An arginine, with its long, positively charged side chain, stood out among the glycine-rich loops of this site on the aldehyde-activating protein from Pseudomonadota. The binder was a 66-residue helical miniprotein.

Target sequence: MSLSGRCGCGRVNFTINDVPLFTQACHCLDCQRTTGSAFVIHSVVAEADFEIEGSTSMNTIPTGSGAGCDLHFCTKCGTYLWCRYRYHQVPVIAVRVGTLDDTSAVRPQAHIFTRSKQLWFLLPDDVPAYEGACGREGVWPEASVRKYNALEPISQRS

Starting binder: QEMSAEEIIAYVRRARSEGPVGPGQIEALMMNVQYALRQDPDLPEGRRLLRELKRALAEARRRRQQ

Co-folded model of the target and the binder:
């Protein structure tokens, strides 16, 4: 299974070479601010499955966890493509679903941080919703939890 | 529209009492507590709960490494 995506100007292209671990819609205020939208849809993927061509820049923002998040943008057009939440001790990234070539190829498996959801947005009734962060066990597909748990910890070389 | 730090802590306590505590679930609970501490850094319940969750996470990871 492979998904592809790009920035708005086409200079950055990526592929995701396996099924994403989990796709979620986050309604937290940080996500609203970083996207300029009511929520963001992220697909969490193992970094080894993510291949990218083109030049990106990185900026770090503080997050609710306090650990920070590294946001990655096209150097030419500034499209925000993917991020790394630093609280993960294993090599995973969150790919912004709106940058997929087929944005309907995935859909949210959960809505999180709904306590700050915009009131005019109605949650789908067939998708679990969580007032805060959701966990992995019992929420993510079992295969995704196993894959996540099998990832090697991020090196502490820097 | 903003949730109070105390409401976030109550949410975390309720969630912790209701179920199993895999590493991913503990990480999510820690994020909720850290969010509360961002709103109120001196909230004593928040810091104590975060320390408890850090210990629980280390223990849960050891069980998963077997």
């Amino acid at each position: 299974m492979s998904l592809s995506g790009r920035c708005g100007c086409g200079r950055v292209n990526f592929t995701i070479n396996d099924v994403p671990l989990f796709t979620q819609a986050c309604h937290c205020l940080d996500c609203q601010r970083t996207t300029g939208s009511a929520f963001v849809i992220h697909s969490v993927v193992a970094e080894a499955d993510f291949e990218i061509e083109g030049s990106t820049s990185m900026n770090t923002i503080p997050t609710g966890s306090g650990a920070g998040c590294d946001l990655h943008f096209c150097t030419k057009c500034g499209t925000y493509l993917w991020c790394r939440y630093r609280y993960h001790q294993v090599p995973v990234i969150a790919v912004r679903v709106g940058t997929l070539d087929d944005t309907s190829a995935v859909r949210p498996q959960a809505h999180i941080f709904t306590r700050s959801k915009q009131l005019w947005f109605l949650l789908p009734d067939d998708v679990p919703a969580y007032e805060g962060a959701c966990g992995r066990e019992g929420v993510w597909p079992e295969a995704s939890v196993r894959k996540y748990n099998a990832l090697e910890p991020i090196s502490q070389r820097s | 529209q903003e949730m109070s730090a105390e409401e976030i802590i109550a949410y975390v306590r309720r969630a912790r009492s209701e179920g199993p505590v895999g590493p991913g679930q503990i990480e999510a609970l820690m994020m909720n507590v850290q969010y509360a501490l961002r709103q109120d850094p001196d909230l004593p319940e928040g810091r104590r709960l975060l320390r408890e969750l850090k210990r629980a996470l280390a223990e849960a990871r050891r069980r998963r490494q077997q």

All structures and outcomes here were computed, and no affinity was measured. Each design was made from, and compared with, the best one so far, called the baseline. The first baseline was the starting binder, which could not be placed on the target with confidence.

## Design 1: Q34->I

The mutation Q34->I, in the binder's second helix, was expected to reduce affinity. It exchanged a polar amide for a branched hydrocarbon, but neither version had a reliable binding mode, so contacts could not explain the decline. The starting binder remained the baseline.

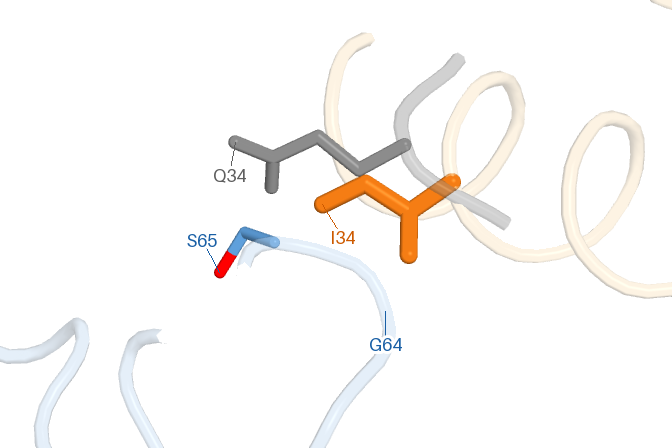
Q34->I near target G64 and S65, with the old side chain in gray, the new one in orange and target residues in blue. Throughout, dashed lines are the polar contacts of just the one model drawn; a bond that most other predictions lack is treated as absent in the text.

## Design 2: Q25->P and R51->A

Together, Q25->P and R51->A lowered the predicted affinity. Proline removed a backbone hydrogen-bond donor from the second helix, and alanine removed a charge from the third. The binder's placement was still uncertain, leaving the cause unknown, and neither mutation was kept.

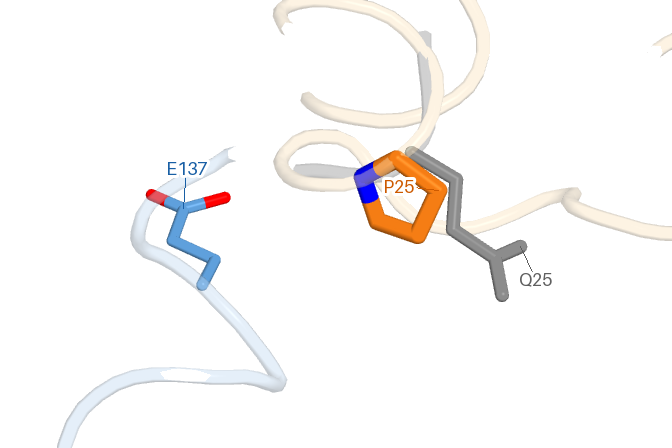
Q25->P near target E137, with the old binder superimposed on the new pose.

## Design 3: N32->D and Q34->N

Pairing N32->D with Q34->N in the second helix was expected to enhance affinity greatly. A well-defined complex now appeared. Binder D32 formed a salt bridge with the target's arginine, R115, lay against target G132 and hydrogen-bonded to the backbone of target A133. Binder N34 rested on target S65 and hydrogen-bonded to its backbone.

These short polar side chains plausibly fixed the helix against separate loops, although their individual contributions were not resolved. This design became the baseline.

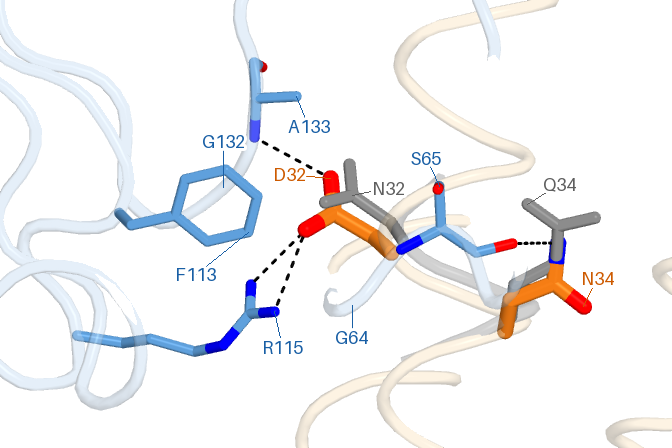
N32->D and Q34->N with target G64, S65, F113, R115, G132 and A133.

## Design 4: A28->S

Predicted affinity fell with A28->S. In the second helix, the binder's alanine had nestled against target A133 and C134. Serine kept the A133 contact and hydrogen-bonded to the backbone of target G135, but no longer touched C134. The new bond probably did not repay the lost packing and the cost of taking a hydroxyl out of water. Alanine stayed.

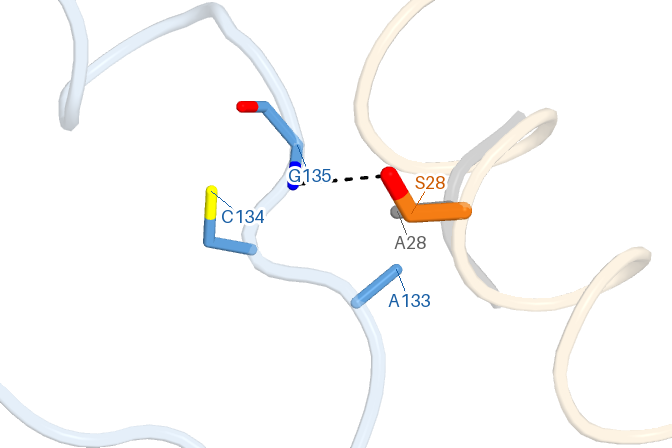
A28->S beside target A133, C134 and G135.

## Design 5: Y11->H

Y11->H, in the first helix, was expected to reduce affinity. The tyrosine had lain against target E131 and G132 and hydrogen-bonded to the G132 backbone, whereas histidine made no lasting contact, perhaps because it was too short.

Binder M3 and D32 also lost their packing on target R115 and G132, respectively. Binder R61 settled against target Q89, and binder R64 moved away from the like charge of target R136, but these changes evidently did not compensate. Tyrosine was retained.

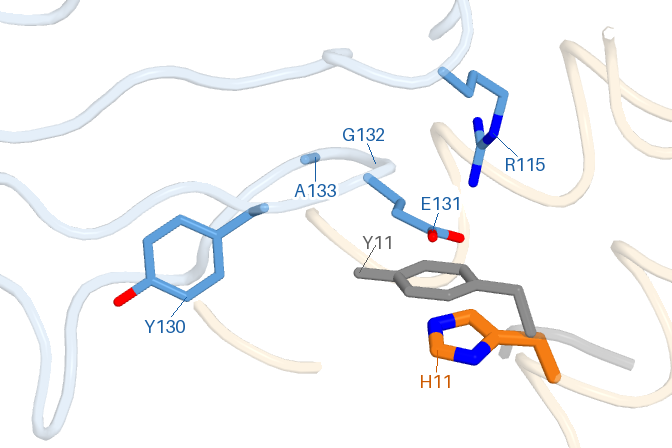
Y11->H with target R115, Y130, E131, G132 and A133.

## Design 6: P23->E and D32->N

Combining P23->E and D32->N brought a large drop in expected affinity. At the start of the second helix, P23 had only grazed target R136 and E137, while E23 made a backbone hydrogen bond to E137. Binder N32 still bonded to the target's A133 backbone but lost the R115 salt bridge and the G132 contact.

Binder M3 and I8 also slipped off target R115, and binder Y11 off target E131, while binder R61 gained packing on target Q89. The missing charge at position 32 was the likelier cause, though not tested alone. The baseline stood.

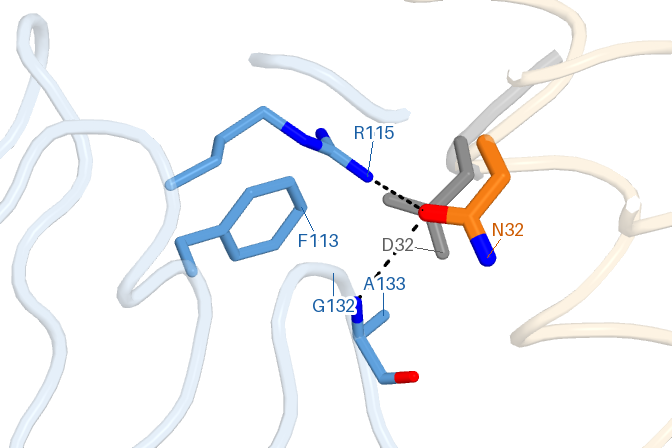
D32->N with target F113, R115, G132 and A133.

## Design 7: D32->A and R64->M

The mutations D32->A and R64->M were expected to reduce affinity sharply. The binder no longer had a dependable position on the target. Alanine could supply neither the salt bridge nor the side-chain hydrogen bond of D32. Methionine replaced a third-helix arginine that had touched and hydrogen-bonded to target N149, close to the positive charge of target R136. Either loss could have contributed, and both mutations were dropped.

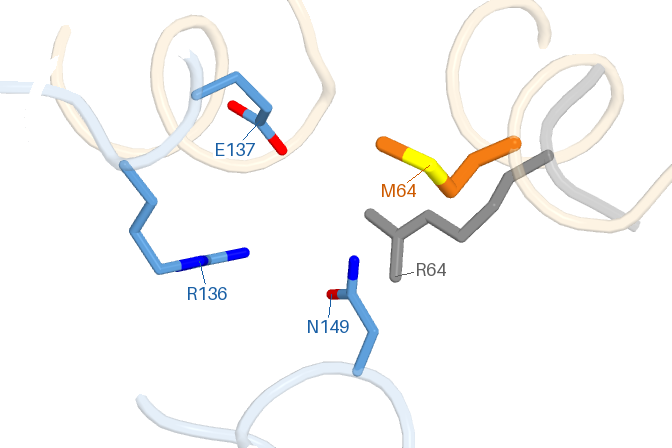
R64->M near target R136, E137 and N149, with the variant superimposed on the earlier design's pose.

## Design 8: R61->N and R64->S

With R61->N and R64->S, predicted affinity was essentially unchanged. The binder's third helix gave up hydrogen bonds from R61 to target Q89 and from R64 to target N149, and neither shorter replacement held a steady contact. Those bonds may have been worth little, or relief of repulsion from target R136 may have offset their loss. This pointed to D32->A as the likelier problem in design 7. The baseline kept both arginines.

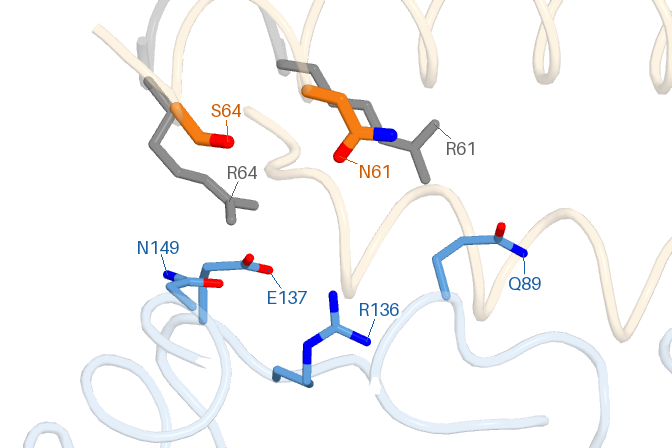
R61->N and R64->S with target Q89, R136, E137 and N149.

## Design 9: D32->N and N34->S

A large loss of affinity was predicted for D32->N with N34->S. The complex again became poorly defined. Asparagine lacked the charge that had paired with target R115, and serine may have been too short to reproduce N34's contacts with target S65. Design 6 had kept a defined pose with N32 and N34, hinting that N34 also helped hold the helix. Design 3 remained the baseline.

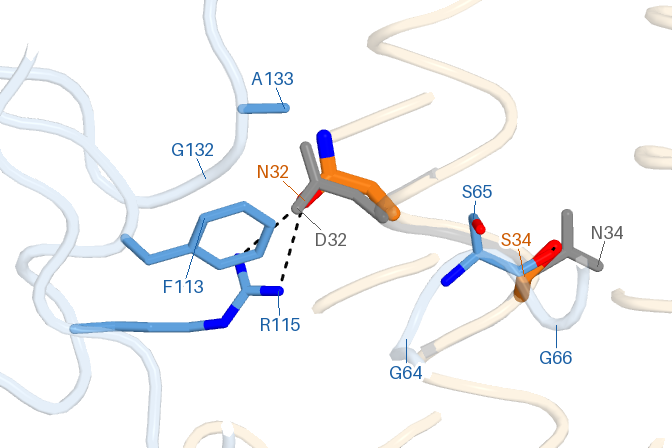
D32->N and N34->S with target G64, S65, G66, F113, R115, G132 and A133.

## Design 10: Y35->W

Y35->W, in the second helix, was expected to enhance affinity. Tyrosine had touched only target G64, with a hydrogen bond between their backbones. Tryptophan preserved both interactions and extended onto target C28, L29, D30 and F113. Its broader ring system probably covered surface that tyrosine had left open. This mutation was carried into the new baseline.

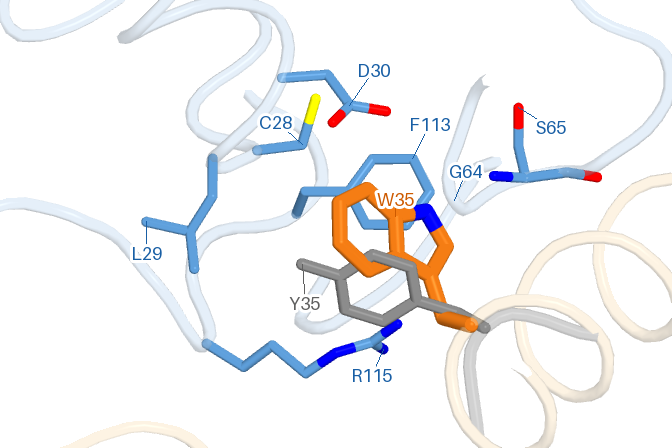
Y35->W with target C28, L29, D30, G64, S65, F113 and R115.

## Design 11: M3->E and Q25->T

M3->E and Q25->T left the expected affinity about where it was. In the binder's N-terminal loop, glutamate traded methionine's packing on target R115 for a salt bridge, but also approached the negative charge of target E131. Binder T25 kept Q25's backbone hydrogen bond to target E137 and added another bond to that residue, while binder R38 lost contact with target T63. Gains and losses may have cancelled, and the pair was not adopted.

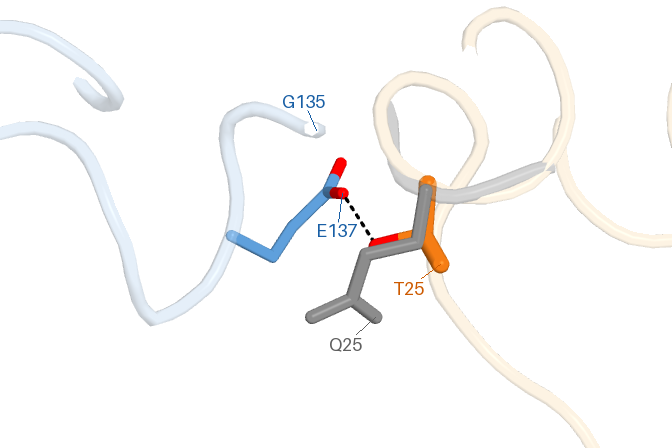
Q25->T beside target G135 and E137.

## Design 12: Q25->S and R47->K

Q25->S together with R47->K raised the predicted affinity. Serine kept the backbone hydrogen bond to target E137 and added another, as suits a small hydroxyl near a carboxylate. Position 47, in the third helix, made no sustained target contact with either side chain, and binder R38 again left target T63.

Serine was the more obvious contributor, but it was not tested alone, and threonine had made the same bonds in a design that showed no gain. Both mutations entered the baseline.

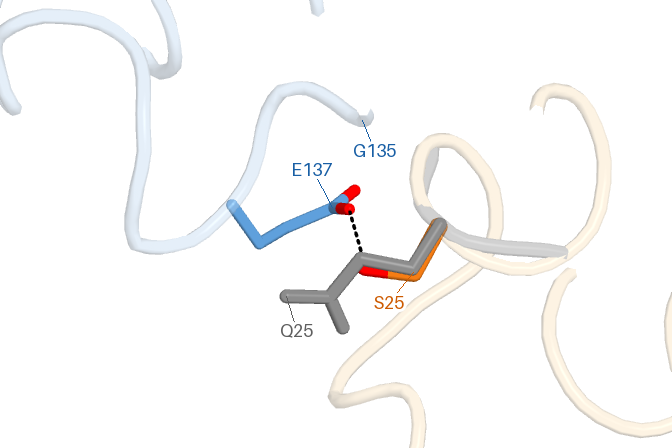
Q25->S beside target G135 and E137.

## Design 13: E2->Q and A56->R

The pair E2->Q and A56->R was expected to reduce affinity. Near the binder's N terminus, E2 had brushed target L29, and glutamine only skimmed target L29 and S116. Position 56, in the third helix, had no stable target contact before or after, and binder R61 gained packing on target Q89. These contacts did not account for the decline. The baseline was unchanged.

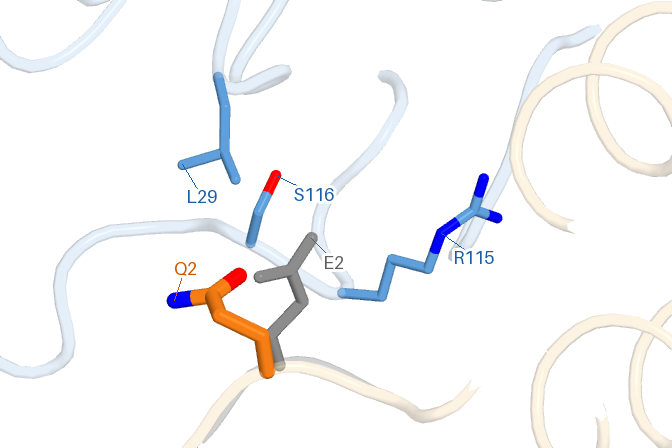
E2->Q near target L29, R115 and S116.

## Design 14: E2->A and P23->A

Weaker binding was predicted for E2->A with P23->A. Binder A2 lost the faint contact with target L29, A23 grazed target R136 and E137 as proline had, and binder R61 again leaned on target Q89. The charge of E2, also removed in design 13, or the rigidity of P23 may have mattered, but the contacts offered little explanation. Neither mutation was kept.

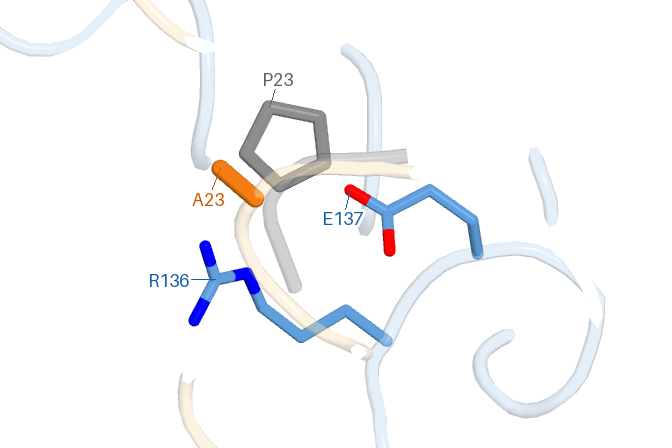
P23->A near target R136 and E137.

## Design 15: R16->Y and M31->I

R16->Y and M31->I had no appreciable effect on expected affinity. Position 16, in the first helix, had no persistent target contact in either form. In the second helix, isoleucine lay against target S65, Y87 and A133 just as methionine had, suggesting that this patch accepted either hydrophobic shape. The baseline retained R16 and M31.

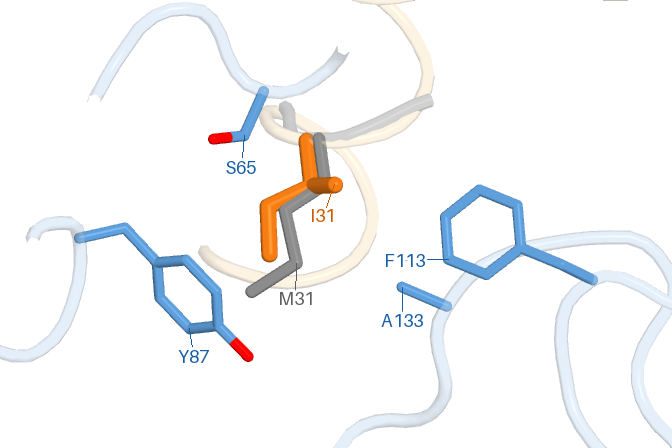
M31->I with target S65, Y87, F113 and A133.

## Design 16: K54->Q

Predicted affinity held steady after K54->Q. Neither side chain at this third-helix position engaged the target consistently, so removing the charge probably had little to disturb. Lysine was retained.

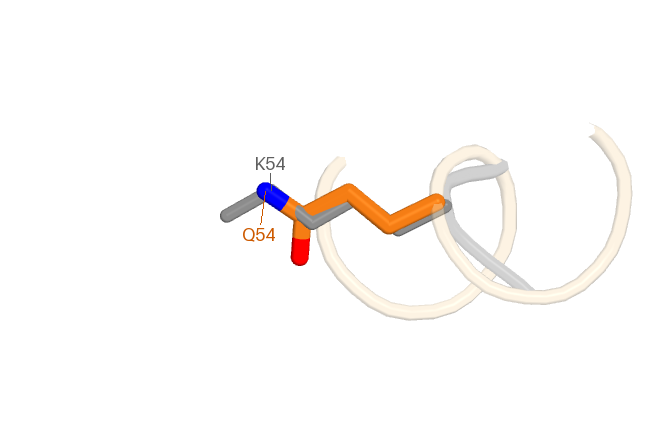
K54->Q, with no target residue near enough to be drawn.

## What the predictions favored

Design 12 was the best overall, with a confidently modelled interface and far higher expected affinity than the starting binder. It carried Q25->S, N32->D, Q34->N, Y35->W and R47->K.

Final binder: QEMSAEEIIAYVRRARSEGPVGPGSIEALMMDVNWALRQDPDLPEGKRLLRELKRALAEARRRRQQ

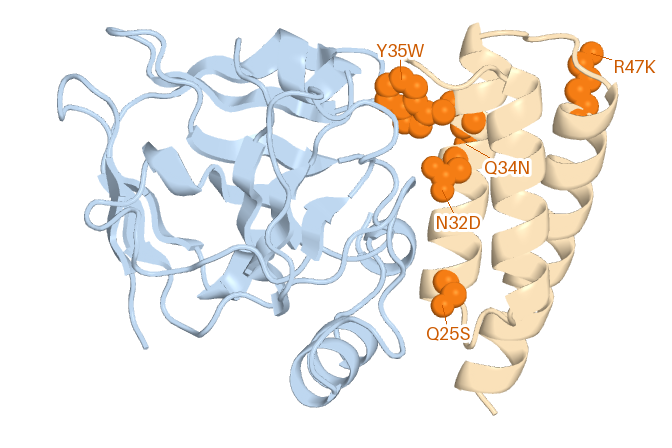
The final complex, with the target in pale blue, the binder in pale orange and side chains that differ from the start as orange spheres.

The binder's second helix carried most of the interface. The predictions favored an aspartate at 32 to pair with target R115, a short amide at 34 to meet the target's S65 backbone, and a large aromatic at 35 to cover the surface around target C28, G64 and F113. They preferred a small nonpolar residue at 28, accepted methionine or isoleucine at 31 and, less certainly, favored serine at 25 beside target E137.

Around this core, binder Y11 lay along target E131 and G132, and binder M3 and I8 packed against target R115. Binder E27 and R38 formed salt bridges with target R136 and D30, respectively, though neither was mutated.

The predictions argued most strongly against removing the charge at binder position 32, since every design that did so fared far worse, albeit always alongside another mutation. They also disfavored serine at 28, histidine at 11 and, more tentatively, replacing E2 or P23. An added hydrogen bond or salt bridge did not by itself ensure higher predicted affinity, particularly when it came at the expense of existing packing.